# Tuning a minibinder against high-potential cytochrome c

The target is a high-potential cytochrome c from Stappiaceae, and the binder is a 64-residue miniprotein. Every structure and every effect on binding described here is computed, with none measured.

Target sequence: MKYGFKLVCALGFVAVAGMSTSVADGHFDNAIKARKAVMTLYAWNLGQLGAMAKGEIEYNAEAAEIAAENIRILATMNNGAVWPQGSDSTALPGKTRAKVEAWTTYPESAEISKTLATAAIAMSEAAGTGLEGVRANIGAIGGACKECHTKFRESE

Starting binder: MTLDEAYDMFDDVMKRRKRRLKKRKKKGEKVDEKNFVGGMSPEDLLLLFDLIEKIAKMMMQDYW

The two are predicted to dock like this:
């Protein structure tokens, strides 16, 4: 399932996708918490690179390399299990801001995830080589974040 | 500033970059679209970097 994948209701319990409606089960609550943690880790590492890029903190090759590698790992690990079908804001109001379109326009959401992974790999290869490597690659990462968030996250 | 406002400004920067790259292609110049420094004015580069850092800081406070 190259599927961008919402998974989870993945094979061990596809037939229990209906169980996704059980708030007492805690299953979707924990998946939602997990994907929020993934976003927090992205935010931390991207913030370090952004601060270097704008000159707010001094460029450090090792710190940049570590932050970029962390983003690459986050972008290339299999995150499908933290996006189970039925965990959208229409099904679970107040629990998440992820719009159902993240699932219903699956090819598009998967393409954005692929764009992010490609950008993160490029950054991981360049960030340790100098400030110019960070500056050249951070826009592509920011663009992928923005594209997903503007299309699939409920606005304020 | 809200996260949505930051993303709108990011989009404006990228639209300006796209127009500059299109003009360079029309002049026959080779364009590397993967290098985000290319096609950016110095002012737009500084804005881009500031926006990315602000977005990251707001994401630390804003949960999906």
């Amino acid at each position: 399932m190259k599927y961008g994948f919402k998974l989870v209701c993945a094979l061990g319990f596809v037939a229990v996708a209906g169980m996704s409606t059980s708030v007492a089960d805690g299953h979707f609550d924990n998946a939602i918490k997990a994907r929020k943690a993934v976003m927090t880790l992205y935010a931390w590492n991207l913030g370090q690179l952004g601060a270097m890029a704008k000159g707010e903190i001094e460029y450090n090759a090792e710190a940049a390399e570590i932050a970029a590698e962390n983003i690459r790992i986050l972008a290339t690990m299999n995150n499908g299990a933290v996006w189970p079908q039925g965990s959208d804001s229409t099904a679970l109001p107040g629990k998440t801001r992820a719009k159902v379109e993240a699932w219903t326009t699956y090819p598009e959401s998967a393409e954005i995830s692929k764009t992010l992974a490609t950008a993160a790999i490029a950054m991981s290869e360049a960030a340790g080589t100098g400030l110019e490597g960070v500056r050249a690659n951070i826009g592509a990462i920011g663009g992928a974040c923005k594209e997903c968030h503007t299309k699939f996250r409920e606005s304020e | 500033m809200t996260l949505d406002e930051a993303y709108d400004m990011f989009d404006d920067v990228m639209k300006r970059r796209k127009r500059r790259l299109k003009k360079r292609k029309k002049k026959g110049e080779k364009v590397d679209e993967k290098n985000f420094v290319g096609g950016m004015s110095p002012e737009d580069l500084l804005l881009l970097f500031d926006l990315i850092e602000k977005i990251a800081k707001m994401m630390m406070q804003d949960y999906w």

The binder's first helix sets Y7, F10 and D11 around target K146, while its central loop brings F36 and V37 up to target A136. Its second helix lays F49, I52, A56 and M60 along a largely nonpolar strip that includes target A43, L46 and I138, with D50 and E53 pairing with target K54. In the tail, W64 nestles among target M39, W83, H149 and R153. Each variant is made from, and compared with, the best design so far, called the incumbent.

## The central loop, second helix and tail

The first variant combines F36V, F49Y and A56Y. F36 rests on target G139 and A140, F49 on target A53, K54, R135 and I138, and A56 on target A43 and L46. Predicted affinity falls sharply, and no reliable binding mode emerges. Tyrosine may overfill the space at 56, though the changes cannot be separated.

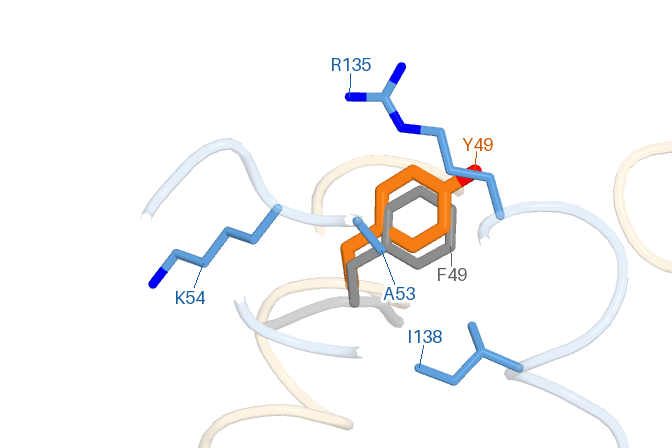
F49Y beside target A53, K54, R135 and I138, with the old side chain gray, the new one orange and target residues blue. In every panel, a dashed line is a polar contact in that particular model; the text follows the consensus of the predictions, so the two can differ.

Next come F36S and W64F. F36 makes a backbone hydrogen bond with target A136, and W64 hydrogen-bonds to target T96, R97 and H149. Predicted affinity rises, and this variant becomes the incumbent. S36 keeps the backbone bond and adds hydrogen bonds to the backbone of target A136 and G139, plausibly because a small hydroxyl can approach closely. F64 retains target M39, H149 and R153 but loses tryptophan's hydrogen bonds, while binder D4 gains a salt bridge to target R153. Either change could be responsible.

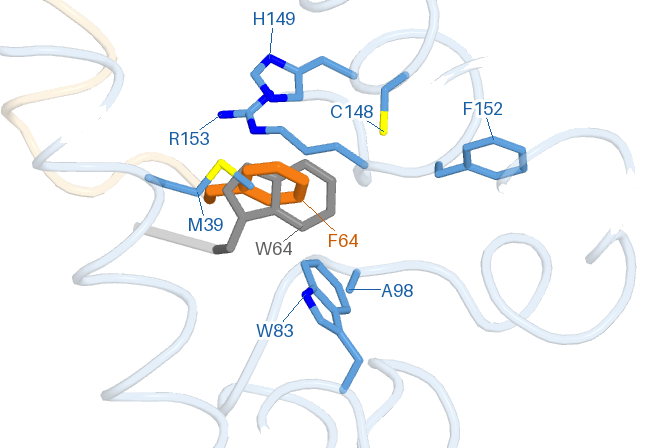
W64F among target M39, W83, A98, C148, H149, F152 and R153.

D50W replaces an aspartate that forms a salt bridge with target K54. Predicted affinity is lower. Tryptophan only grazes the lysine, apparently a poor exchange for a charge pair.

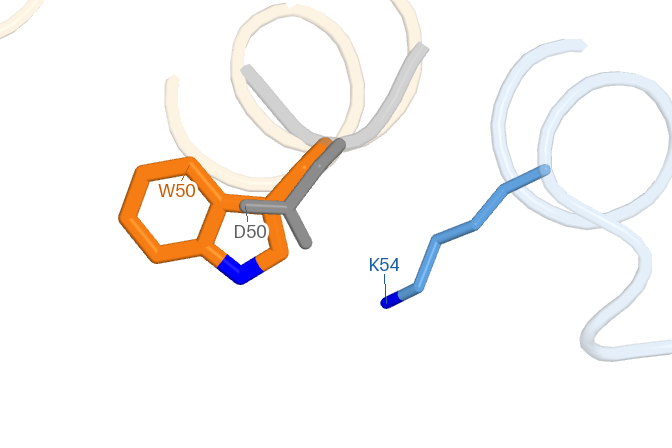
D50W next to target K54.

S36I alters the serine bonded to the backbone of target A136 and G139. Predicted affinity falls. Isoleucine touches G139 but makes none of those bonds, suggesting that hydrogen bonding is worth more here than nonpolar bulk.

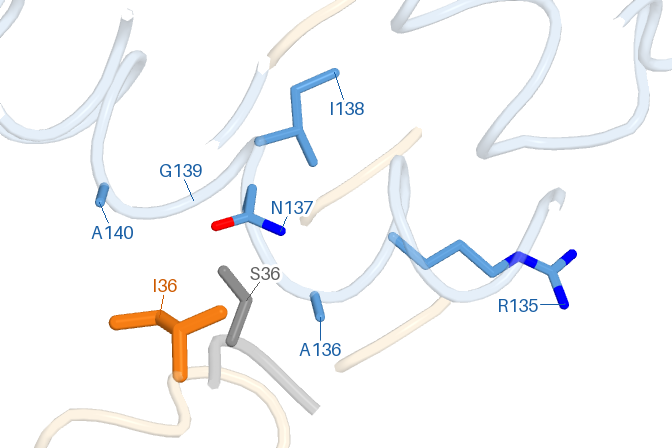
S36I alongside target R135 through A140.

M14T, E53K and F64E arrive together. M14 touches target G139, E53 pairs with target K54 near target E56, and F64 lies against target M39, H149 and R153. The variant has lower predicted affinity. K53 now pairs with E56 but faces the like charge of K54, and neither T14 nor E64 holds a steady contact. Lost nonpolar packing is a likely cost.

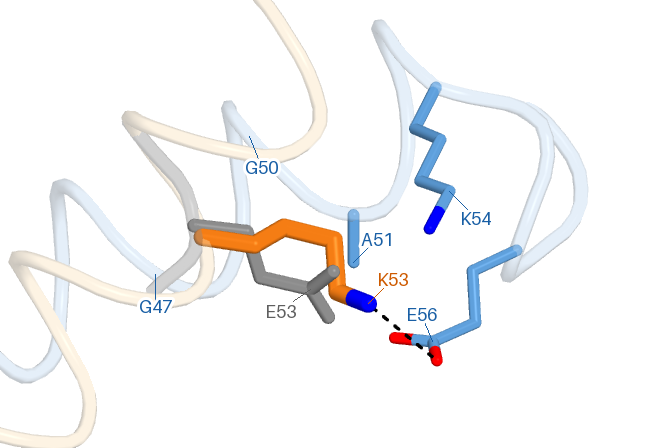
E53K with target G47, G50, A51, K54 and E56.

A56I and D62N change the alanine against target A43 and L46 and an aspartate now paired with target K36. Predicted affinity drops steeply, leaving the binder without a dependable placement. A branched side chain may prop the helices apart, and asparagine cannot form the salt bridge.

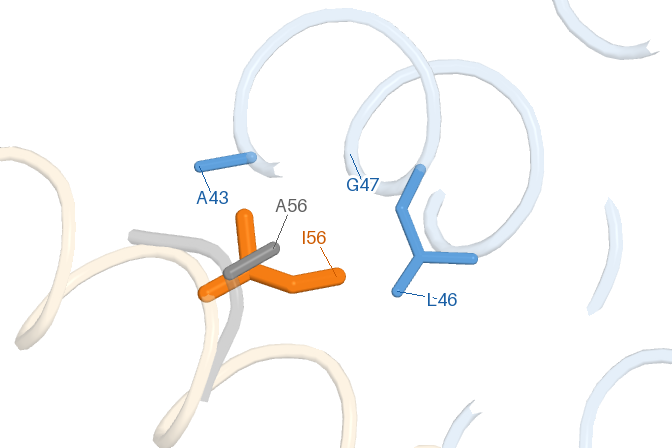
A56I near target A43, L46 and G47.

## Both helices and the chain ends

Y7N is paired with D62Q. Y7 spans target K146, H149 and T150 and hydrogen-bonds to H149, while D62 pairs with target K36. Predicted affinity is far lower, and the complex has no well-defined arrangement. Losing the ring, the charge or both could explain this.

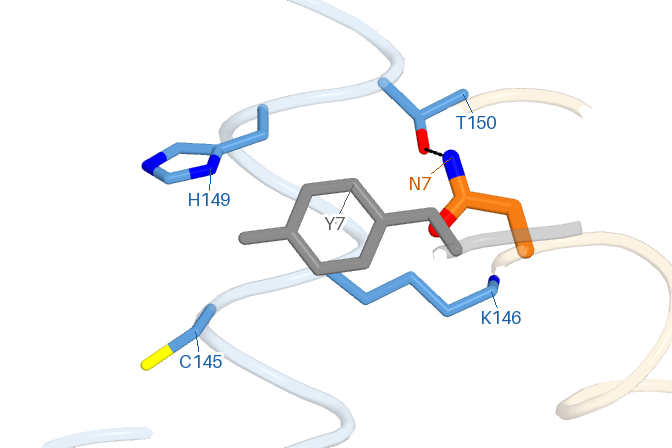
Y7N facing target C145, K146, H149 and T150.

The next variant carries D12A, E53D and Y63H. D12 has no steady target contact, E53 meets target G50, A51 and K54, and Y63 brushes target R97 and R153. Predicted affinity is higher, and all three changes enter the incumbent. D53 preserves the K54 salt bridge, A12 stays clear of the target, H63 remains peripheral, and binder F64 now reaches target W83. These small shifts offer no clear explanation.

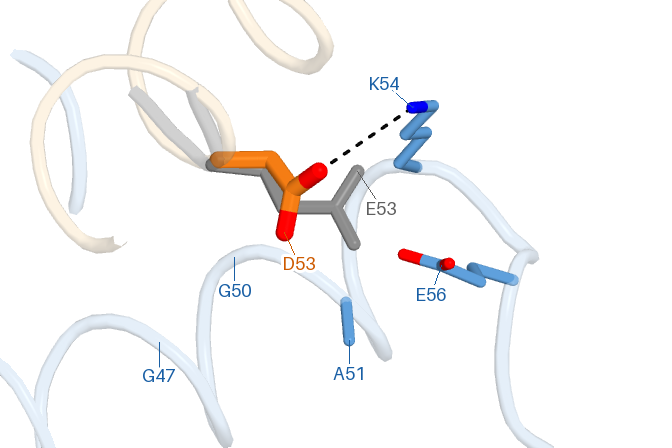
E53D with target G47, G50, A51, K54 and E56.

D4Q, F49Q and A56F follow. D4 bonds to target R153 and the backbone of target E156, F49 covers target A53, K54, R135 and I138, and A56 touches target L46. There is a large fall in predicted affinity. Q4 disengages, and Q49 loses K54 and I138. F56 reaches target I138 and G142, but binder I52 loses L46, so the added ring may disturb its neighbours' fit.

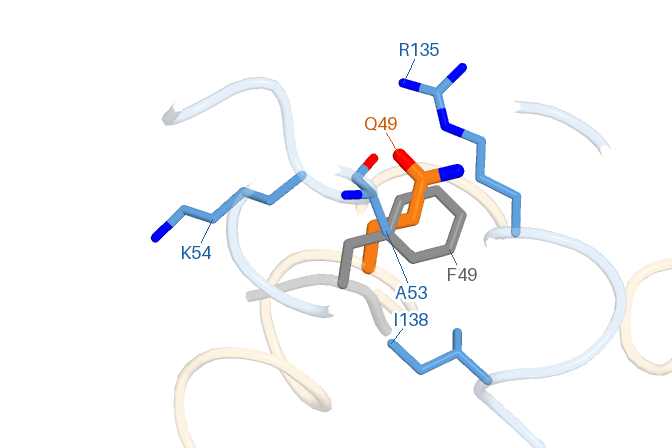
F49Q beside target A53, K54, R135 and I138.

L3Y changes a leucine that only skims target H149, R153 and E156. Predicted affinity falls a long way. Y3 settles against R153, while binder D4 loses its hydrogen bond to E156 and binder F64 leaves target M39. The ring may unsettle both ends of the binder, which share this patch.

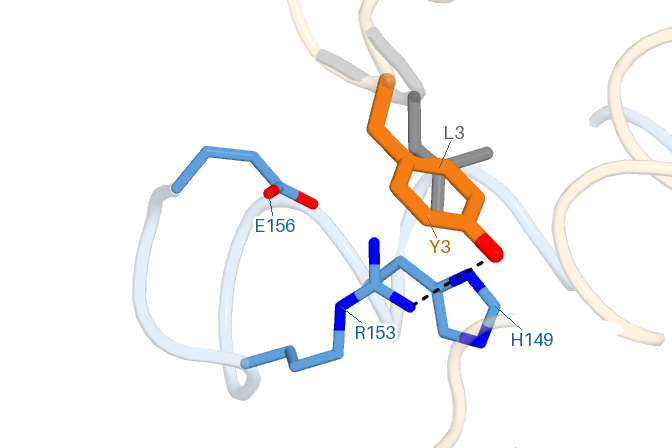
L3Y near target H149, R153 and E156.

I52W, K57M and M60F all lie on the second helix. I52 sits against target L46 and I138, K57 pairs with target E56, and M60 covers target T40, A43 and W44. Predicted affinity is much lower. W52 extends to target G50, I141 and G142 and hydrogen-bonds to the L46 backbone, F60 keeps methionine's partners, and M57 disengages. Crowding or the lost salt bridge may outweigh the wider contact.

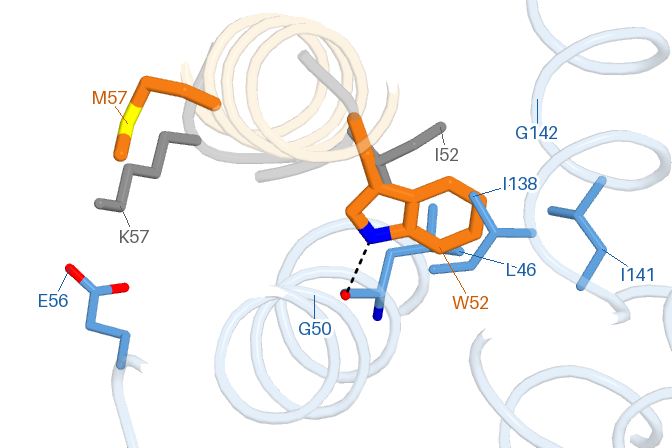
I52W and K57M with target L46, G50, E56, I138, I141 and G142.

Y7S, D11E and F49I alter the tyrosine bonded to target H149, the aspartate paired with target K146, and the ring between target A53 and I138. Predicted affinity plunges, with no trustworthy model of the complex. D11E conserves charge, so removing the aromatic rings seems the likelier cause.

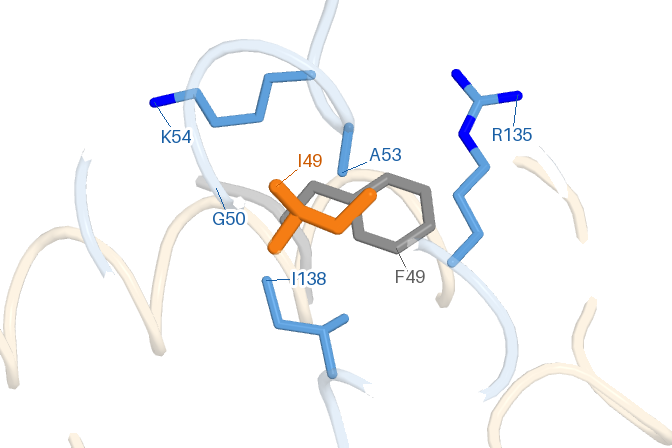
F49I with target G50, A53, K54, R135 and I138.

In the variant with I52K, D53F and H63R, the old residues respectively contact target L46 and I138, pair with target K54, and graze target R97, R153 and E156. Predicted affinity is far lower, and the binder finds no convincing position. Lysine would put charge on a nonpolar patch, phenylalanine removes a salt bridge, and arginine could repel the target's arginines.

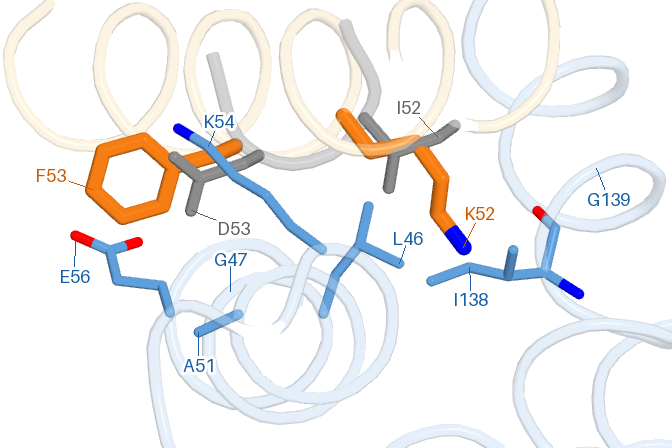
I52K and D53F, laid onto the earlier design's pose, with target L46, G47, A51, K54, E56, I138 and G139.

## The first helix and surrounding contacts

F10Q and D50E change the ring lying over target G142 and G143 and the aspartate paired with target K54. Predicted affinity falls steeply. E50 keeps the salt bridge, while Q10 touches target K146 and hydrogen-bonds to the G142 backbone. Glycines leave a helix surface exposed, and a flat ring probably covers it better than an amide.

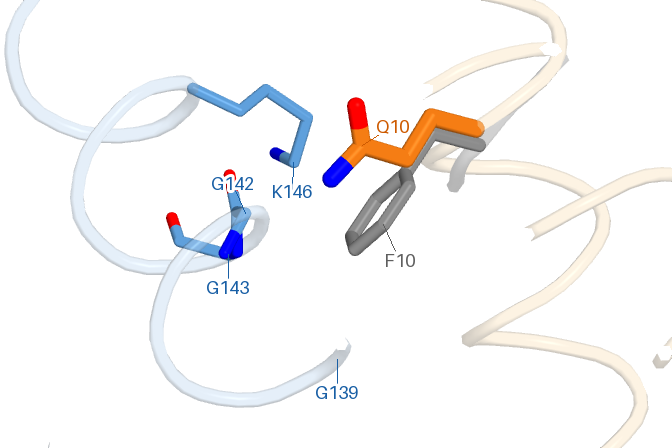
F10Q by target G139, G142, G143 and K146.

T2R, Y7I and M14T replace residues touching, respectively, target E156, the target patch around H149, and target G139. Predicted affinity is much lower, and the docking becomes uncertain. Isoleucine offers neither tyrosine's flat face nor its hydroxyl, a possible cause, although the other changes may contribute.

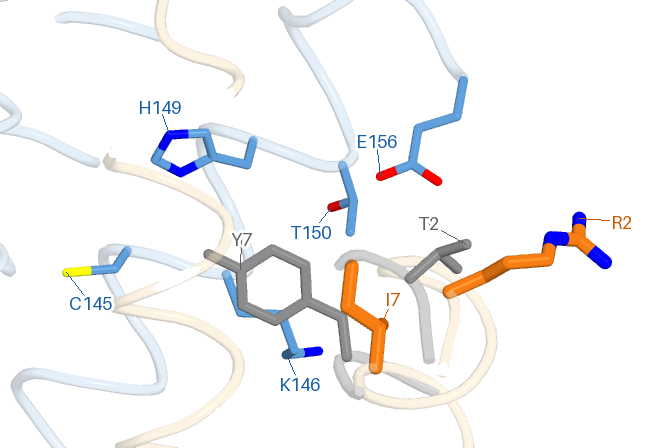
Y7I and T2R with target C145, K146, H149, T150 and E156.

D4S accompanies F49Q, changing the aspartate paired with target R153 and the ring that reaches target I138. Predicted affinity falls. S4 merely brushes target E156, and Q49 keeps target A53, K54 and R135 but loses I138. The decline is milder than with D4Q, F49Q and A56F, consistent with an extra cost for bulk at 56.

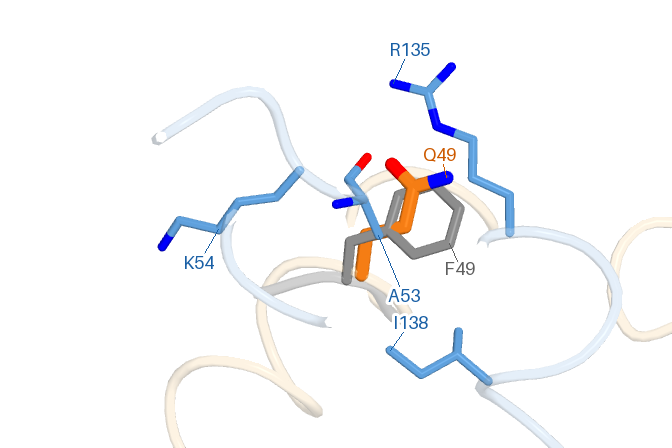
F49Q with target A53, K54, R135 and I138.

S36A, M60A and F64I shrink side chains that engage, in turn, target A136 and G139, target T40, A43 and W44, and the hollow by target M39 and W83. Predicted affinity is sharply lower. A36 keeps only its backbone bond to A136, A60 scarcely reaches A43, and I64 leaves the hollow to graze target K36. Each loss could contribute.

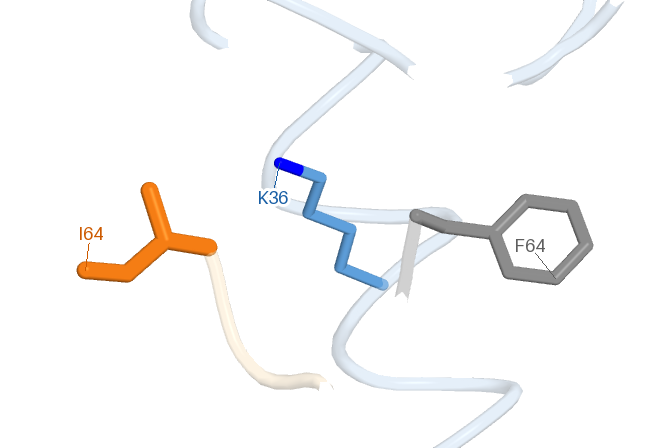
F64I near target K36, with the old binder laid onto the new pose.

G38D changes a loop glycine with no steady target contact. Predicted affinity rises, making this the incumbent. D38 also stays off the target, though binder F10 regains contact with target K146. Aspartate might restrain the loop, but the contacts do not establish a reason.

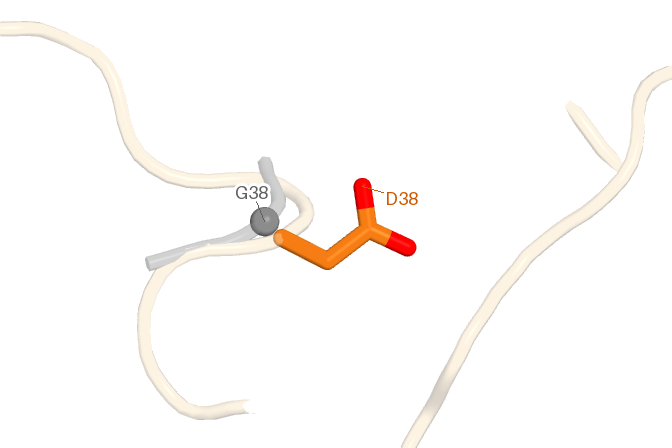
G38D, with no target residue close enough to be drawn.

## The complete interface

This last incumbent is the best design overall, carrying D12A, F36S, G38D, E53D, Y63H and W64F. Its predicted affinity is far higher than the starting design's, and its interface is modelled with confidence.

Final binder: MTLDEAYDMFDAVMKRRKRRLKKRKKKGEKVDEKNSVDGMSPEDLLLLFDLIDKIAKMMMQDHF

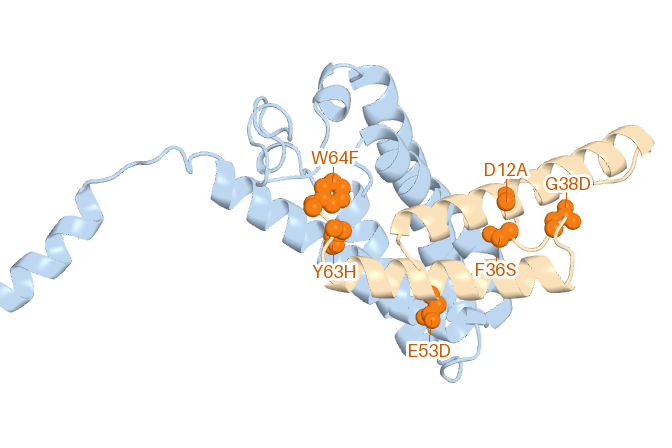
The final complex, with the target pale blue, the binder pale orange and side chains that differ from the start as orange spheres.

The predictions favor aromatic binder residues at four sites: Y7 by target H149, F10 over target G142 and G143, F49 reaching target I138, and F64 beside target M39 and W83. Between them, they favor moderate nonpolar side chains at 52 and 60 and a small alanine at 56, facing target L46. Most of these preferences rest on combined changes and remain tentative.

Single changes support serine at 36 for bonding to the target backbone, aspartate at 50 for target K54, and aspartate over glycine at 38. The favored design also pairs binder D4 with target R153, D11 with target K146, D53 with target K54 and K57 with target E56. The predictions argue against tyrosine at 3, bulk at 56, charge at 52 or 64, and giving up salt bridges for larger nonpolar side chains.